# A minibinder against a Bacillales RelA/SpoT domain protein

The binder covered a largely helical surface of a RelA/SpoT domain-containing protein from Bacillales, formed by the N-terminal region and a later helix with its adjoining loop.

Target sequence: MNMMIGRFEILEALQKHWGGFFRQYQMALNELKSDFQIIDLEWKTRHGYSPIEHIKGRIKDPLSLIKKMERKNIPFNQQIVQEQIRDIAGLRIVTTFIDDVYMMKEHIEQREDIRVIQIKDYIQHPKPSGYMSLHLVVQTQVILSEGVLWIPAEIQLRTSSMDFWAATEHKLNYKYQGGEIPDEAKEQLKALAQSSFQMDRQMSLLRNQLLTSS

Starting binder, a three-helix design: DDDDDEARRRQERIVERSLREAAEASDDDDDDDEEREAMLLLSVFFILEGGLTWSQAKARVREIRRRLQ

Co-folded model of the target and the binder:
């Protein structure tokens, strides 16, 4: 039996009142994905390779949004939620090399259809857990037949190595949700993040050697 | 008034059924997390359909849960 029968009516209420709100974020996400899929294609066509390994978008799960709103005591007002929660639309761009992360940052900063609101550089200043990524809080332009919207989004830029660490750490924490993983395991995860970063640096150095070698 | 009372009673029945179903599905520590999520969603239902604040909605869900104990 589907234990969500009663929950179905609750989700219907959410869709009834907030469906249009979420659709705007989906439109913004579609625009962002298309922009960087075009950049990926441009590089492959012009150079035979691309700094982009893959692009993944997501709309924040409604339950996750509700939990964040409840924790921060944010009322169910769409303008307030849009102003105070800027990661409802999330785009992840995974690159090959560390330098490619910053090249993509510069590209985003130069785009007229994207406004950069905040930059969080967790590559230079990793989180205590060892997490490394570059986060850009942006507003992206969505041009509709009736007008223009500027919709908030979060763009996460990572190398493949950083992405692997983040995904693996997430899965380990998921199994221990409700209780913290042991401090020793946290230290091991930090050490792994540092090792992974050193690998990224060495790969970048090797690329630079090969590009300047005659 | 009468329409408001009927809507409120329907909302409370929906909430009561959902809490009962969540309690019947649970069997260990993961069940506490599932029940918390159900109570959170039920609070949102009261906010969206009943016009309550977070505080009011949480209080109503907790009261209904207590009556089911």
């Amino acid at each position: 039996m589907n234990m969500m029968i009663g929950r179905f009516e609750i989700l219907e209420a959410l869709q009834k009142h907030w469906g249009g709100f979420f659709r705007q974020y989906q439109m913004a996400l579609n625009e962002l994905k298309s922009d960087f899929q075009i950049i990926d294609l441009e590089w492959k066509t012009r150079h035979g390779y691309s700094p982009i390994e893959h692009i993944k978008g997501r709309i924040k799960d409604p339950l996750s949004l509700i939990k964040k709103m409840e924790r921060k005591n944010i009322p169910f007002n769409q303008q307030i939620v849009q102003e105070q929660i800027r990661d409802i639309a999330g785009l992840r761009i995974v690159t090959t090399f560390i330098d490619d992360v910053y090249m993509m940052k510069e590209h985003i900063e130069q785009r007229e259809d994207i406004r950069v609101i905040q930059i969080k550089d967790y590559i230079q200043h990793p989180k205590p857990s060892g997490y490394m990524s570059l986060h850009l809080v942006v507003q992206t332009q969505v041009i509709l037949s009736e007008g223009v919207l500027w919709i908030p989004a979060e763009i996460q830029l990572r190398t493949s190595s950083m992405d692997f660490w983040a995904a693996t750490e997430h899965k380990l924490n998921y199994k221990y949700q409700g209780g913290e993983i042991p401090d020793e395991a946290k230290e091991q995860l930090k050490a792994l993040a540092q090792s992974s970063f050193q690998m990224d640096r060495q790969m970048s150095l090797l690329r630079n050697q090969l590009l300047t070698s005659s | 008034d009468d329409d408001d009372d009927e809507a409120r009673r329907r909302q409370e029945r929906i909430v009561e059924r959902s809490l009962r179903e969540a309690a019947e599905a649970s069997d260990d520590d993961d069940d506490d997390d599932e029940e918390r999520e159900a109570m959170l969603l039920l609070s949102v239902f009261f906010i969206l359909e009943g016009g309550l604040t977070w505080s009011q909605a949480k209080a109503r869900v907790r009261e209904i849960r207590r009556r089911l104990q």

All structures and outcomes here came from computation, not measurement. Each round altered the template, the best design so far, and only beneficial rounds were carried forward. Residues belong to the binder unless identified as the target's.

## The middle of helix 2

Round 1 put methionine in place of Ile14 and Ile47, and aspartate in place of Phe45. It was predicted to be strongly deleterious. Phe45 had rested against target Glu9, Ile10 and Ala13, where a negative charge was probably unwelcome, but the variant could not be placed reliably.

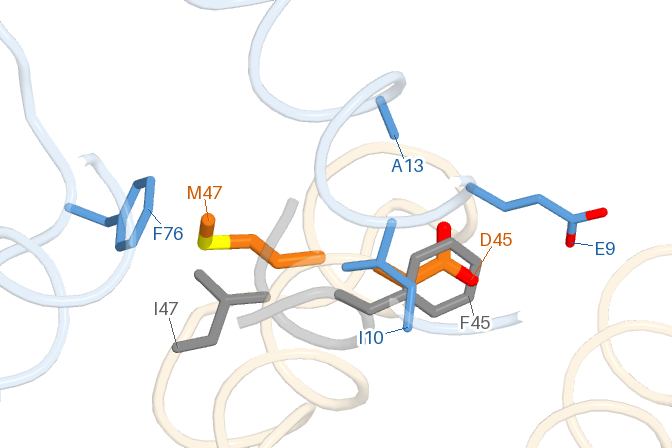
Aspartate in place of Phe45 and methionine in place of Ile47 (old gray, new orange), with target Glu9, Ile10 and Phe76 (blue). Here and below, any dashes link polar atoms that lie close in one sampled model; a bond that most other predictions lack is treated as absent in the text.

Round 2, with glutamine in place of Leu42, valine in place of Phe45 and isoleucine in place of Glu49, was predicted to be deleterious. No trustworthy complex emerged. Isoleucine could not reproduce Glu49's side-chain hydrogen bond to target His17, which may have contributed.

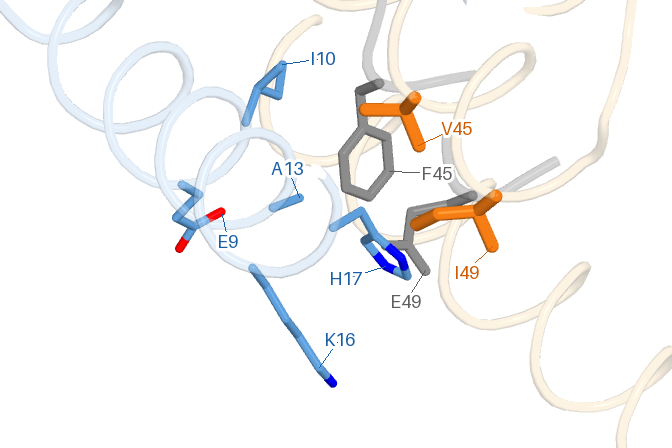
Valine in place of Phe45 and isoleucine in place of Glu49, with target Ala13 and His17.

Round 3 tried lysine in place of Ile14, leucine in place of Val44 and tryptophan in place of Phase45. The prediction was again deleterious, with an uncertain binding geometry. Val44 had nestled against target Ile66 and Phe76, and the bulkier replacements may have crowded the interface.

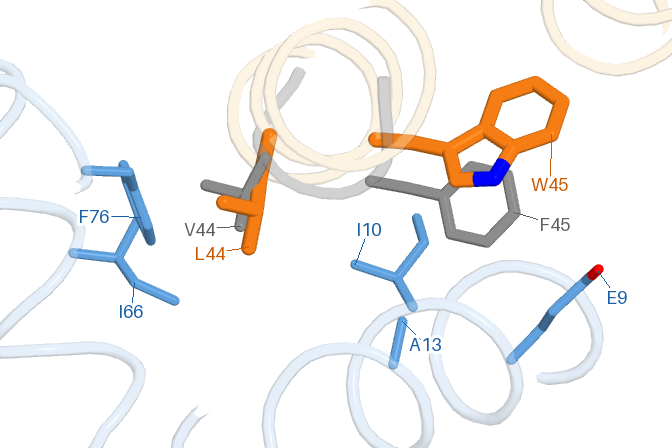
Leucine in place of Val44 and tryptophan in place of Phe45, with target Ile10, Ile66 and Phe76.

In round 4, valine in place of Ile14, tyrosine in place of Phe45 and leucine in place of Phe46 were predicted to be beneficial, and entered the template. Glu49 gained a salt bridge to target Lys16, yet Val14 and Tyr45 only grazed the surface, Leu46 made no lasting contact, and Leu42 left target Ile10. The contacts did not clearly explain the gain.

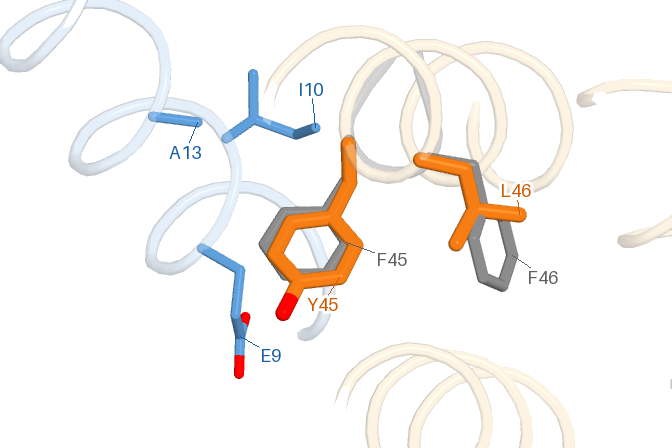
Tyrosine in place of Phe45 and leucine in place of Phe46, with target Glu9 and Ile10.

## Along helix 2 and its neighbours

Round 5 introduced aspartate in place of Glu37, glycine in place of Ala38 and glutamate in place of Leu41, a set predicted to be strongly deleterious. The binder's position became uncertain. Leu41 had lain against target Ile10 and Leu63, probably poor company for a charge, and glycine may have loosened the helix.

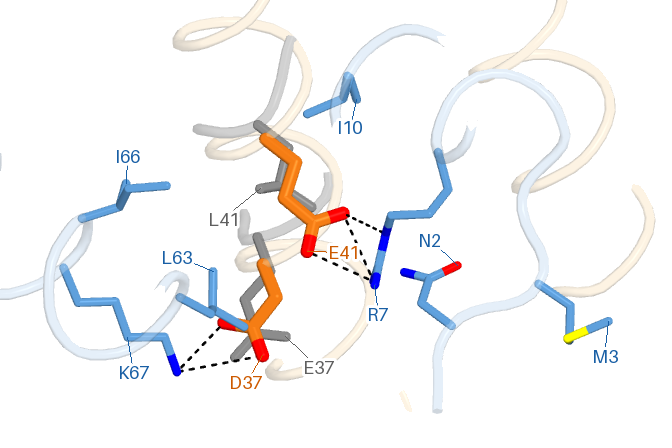
Glutamate in place of Leu41 and aspartate in place of Glu37, with target Leu63 and Lys67.

Round 6 placed phenylalanine in place of Val14, isoleucine in place of Val44 and asparagine in place of Glu49. The predicted effect was severely deleterious. Phe14 reached target Gly6 and Glu9, and Ile44 kept valine's partners. The likelier costs were Asn49's detachment from target Ala13, Lys16 and His17, and Glu37's lost salt bridge to target Lys67.

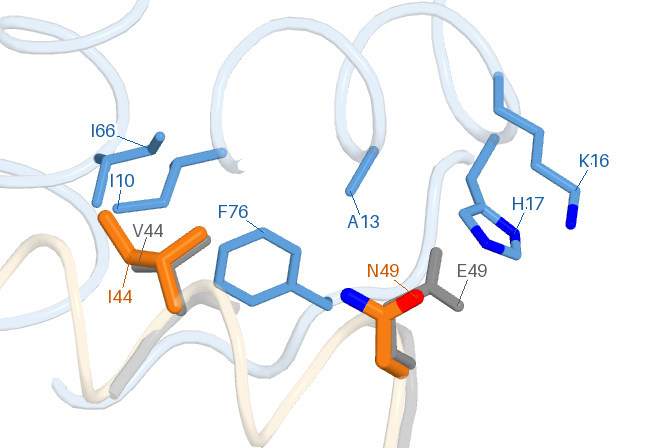
Isoleucine in place of Val44 and asparagine in place of Glu49, with target His17 and Phe76.

Arginine in place of Ser26, methionine in place of Glu37 and isoleucine in place of Val44 made up round 7, also predicted to be strongly deleterious. Methionine could not preserve the salt bridge to target Lys67, but without a dependable model the cause stayed open.

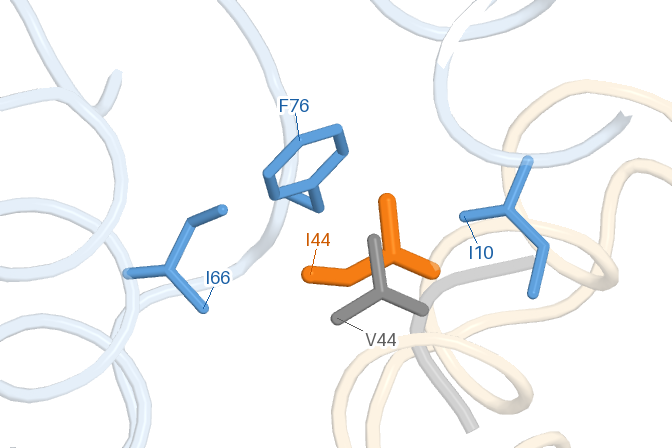
Isoleucine in place of Val44, with target Ile66 and Phe76.

Round 8 combined valine in place of Ala22, leucine in place of Glu35 and asparagine in place of Leu40, and was predicted to be markedly deleterious. No convincing arrangement was found. Leu40 had leaned on target Ile66, Lys67 and Glu70, whose hydrocarbon portions plausibly suited leucine better than a short, polar amide.

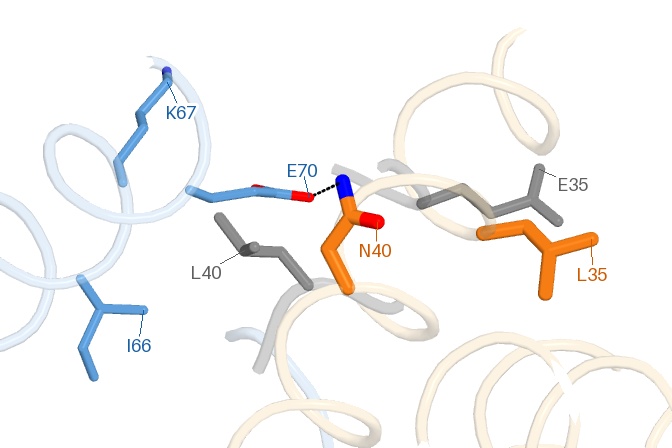
Asparagine in place of Leu40 and leucine in place of Glu35, with target Ile66, Lys67 and Glu70.

For round 9, threonine in place of Ser18, alanine in place of Ser26 and phenylalanine in place of Tyr45 were predicted to be neutral. Thr18 met target Ile5 and Gly6, and Phe45 settled against target Glu9 and Ile10, but the added contact brought no net gain.

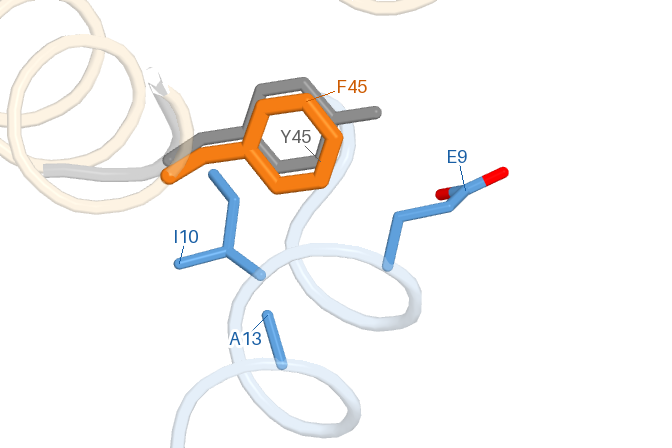
Phenylalanine in place of Tyr45, with target Glu9 and Ile10.

Round 10, with aspartate in place of Ser26 and Glu37, and isoleucine in place of Leu48, was likewise predicted to be neutral. Asp37 retained the salt bridge to target Lys67, and Ile48 still covered target Leu14 and Phe76. Preserving charge and hydrophobicity apparently sufficed, despite losses elsewhere.

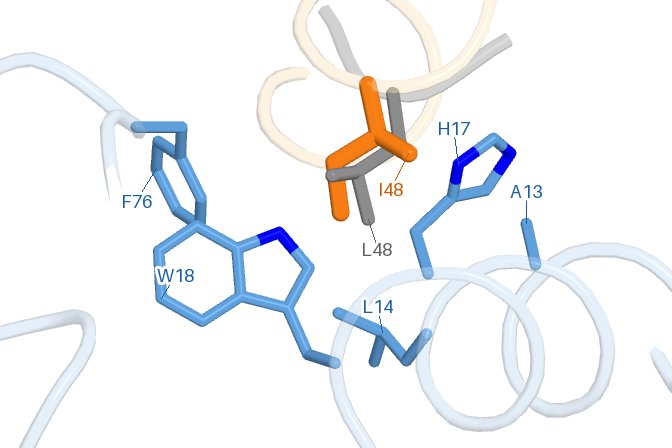
Isoleucine in place of Leu48, with target Leu14, His17 and Phe76.

## Helix 1 and the central patch

Round 11 brought threonine in place of Ser18, leucine in place of Ala25 and alanine in place of Leu42. Predicted to be beneficial, it became the template. Thr18 hydrogen-bonded to the backbone of target Gly6 and touched target Ile10, which Ala42 only brushed. Leu25 and Glu21 met target Met4, while Arg17 reached target Ile5 and Gly6. Broader engagement of helix 1 probably helped, though threonine, also present in neutral round 9, could not take sole credit.

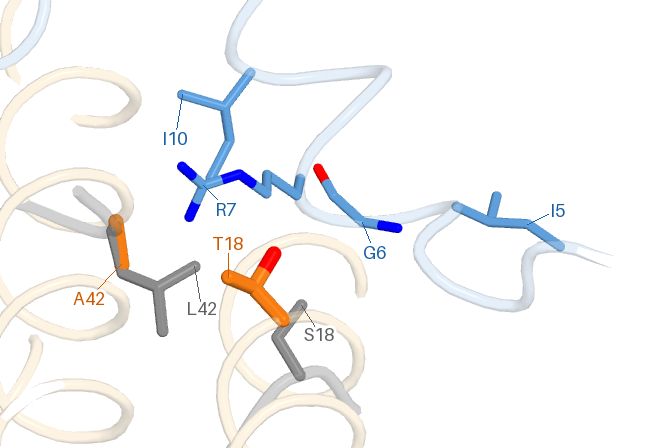
Threonine in place of Ser18 and alanine in place of Leu42, with target Gly6 and Ile10.

In round 12, lysine in place of Arg36, isoleucine in place of Leu40 and leucine in place of Val44 were predicted to be deleterious. Leu44 extended to target Ile10, but Ile40 lost target Ile66 and Lys67, suggesting that shape mattered at position 40 as well as hydrophobicity.

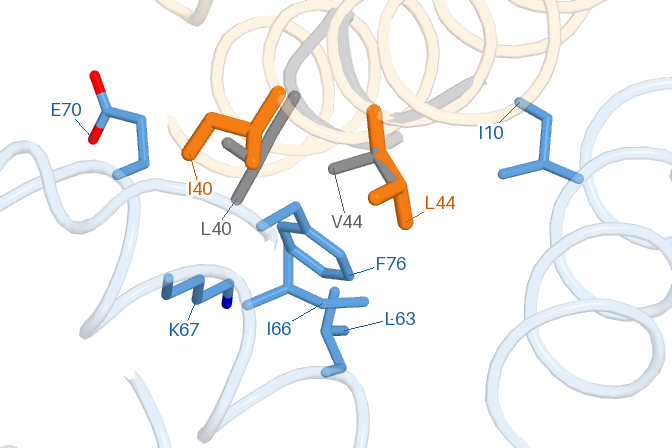
Isoleucine in place of Leu40 and leucine in place of Val44, with target Ile66 and Glu70.

Round 13 tested valine in place of Thr18 and Glu49, and leucine in place of Tyr45, with a deleterious prediction. Val18 packed like threonine but, lacking a hydroxyl, lost the hydrogen bond to target Gly6. The bond from position 49 to target His17 also vanished, and Leu45 missed target Ala13. Any of these could have mattered.

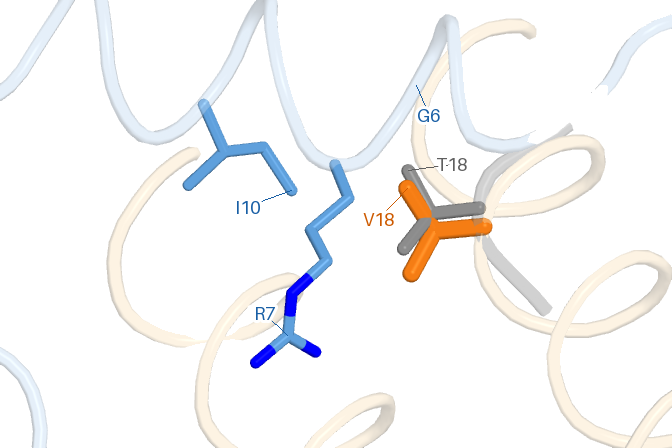
Valine in place of Thr18, with target Gly6 and Ile10.

## The flanks of the interface

Tyrosine in place of Thr18, valine in place of Tyr45 and arginine in place of Trp54 were predicted to be strongly deleterious in round 14. Arg54 paired with target Glu70 and kept the backbone bond to target Ile74, but gave up the indole's packing against target Met69 and Asn73. Tyr18 lost threonine's hydrogen bond and Val45 scarcely reached the surface, so the blame may have been shared.

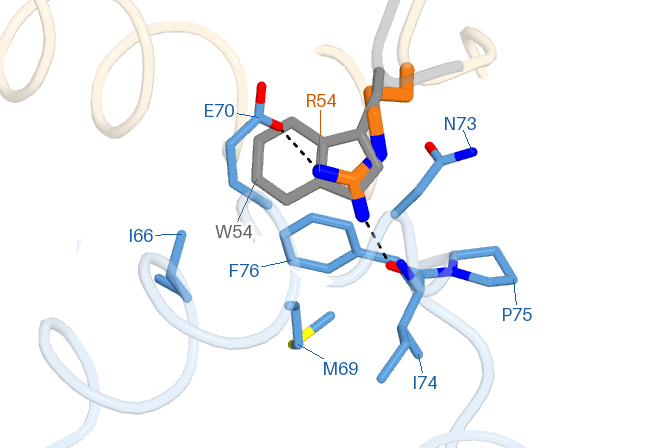
Arginine in place of Trp54, with target Met69, Glu70 and Ile74.

Round 15 had aspartate in place of Glu21, glutamate in place of Arg36 and valine in place of Ile47, and was predicted to be highly deleterious. Glu21 had hydrogen-bonded to the backbone of target Ile5 and Gly6, which aspartate seemed too short to manage. Val47 stayed on target Phe76, but Trp54 lost target Met69, Asn73 and Ile74.

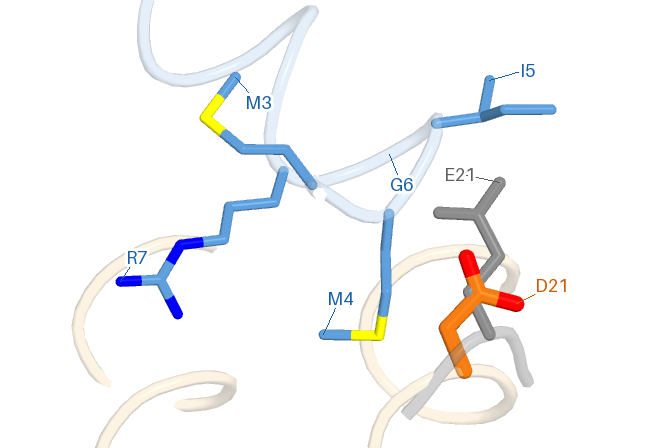
Aspartate in place of Glu21, with target Met4, Ile5 and Gly6.

Round 16 had glycine in place of Asp28, glutamate in place of Asp33 and methionine in place of Glu35. The changes were predicted to be beneficial and were kept. Unlike the shorter aspartate, Glu33 formed a salt bridge with target Lys67, against which Glu37 now packed again. This extra reach plausibly helped, although Gly28 and Met35, neither in steady contact, may have acted indirectly.

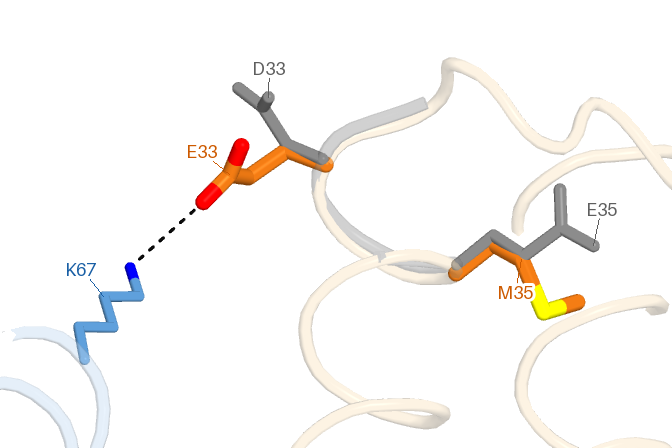
Glutamate in place of Asp33 and methionine in place of Glu35, with target Lys67.

In round 17, arginine in place of Glu21, aspartate in place of Glu33 and methionine in place of Tyr45 were predicted to be deleterious. Met45 kept tyrosine's partners, so suspicion fell on the polar losses. Positions 21 and 18 no longer hydrogen-bonded to the target's backbone, and Asp33 fell short of target Lys67.

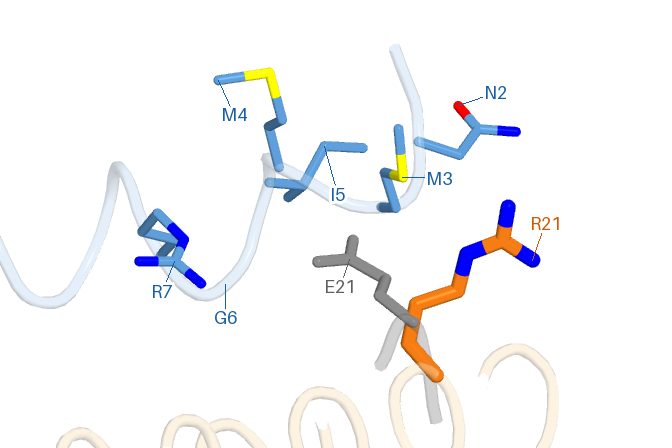
Arginine in place of Glu21, with target Asn2, Ile5 and Gly6.

## The whole interface

The best design, predicted to be far better than the start, came from round 16 and included the changes of rounds 4 and 11.

Final sequence: DDDDDEARRRQERVVERTLREAAELSDGDDDDEEMREAMLLASVYLILEGGLTWSQAKARVREIRRRLQ

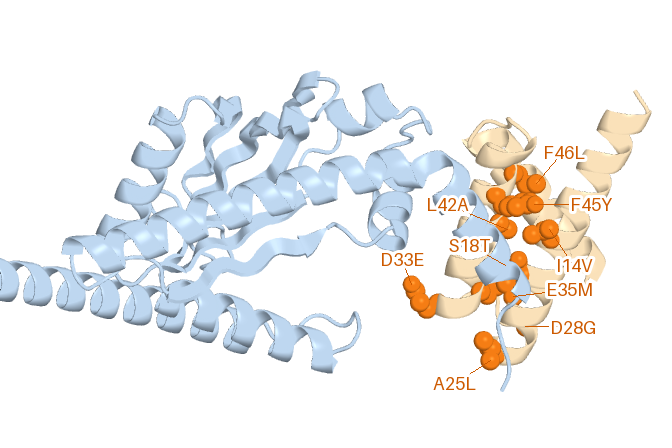
The final complex, target pale blue and binder pale orange, with side chains that differ from the start as orange spheres.

The predictions favored a hydrophobic helix 2 face of Leu40, Leu41, Val44, Ile47 and Leu48, with tyrosine or phenylalanine at 45, covering target Ile10, Leu14, Leu63, Ile66 and Phe76. Trp54 extended this packing to the target's loop, and Leu25 to target Met4. Around that core, they favored Thr18 and Glu21 for bonding to the target's N-terminal backbone, Glu33 and an acid at 37 for target Lys67, and Glu49 for target His17.

Because changes always came in groups, individual preferences remained inferences. The predictions argued against polar side chains at 40 and 41, larger ones at 44, losing the ring at 45 or 54, and replacements that removed the surrounding hydrogen bonds.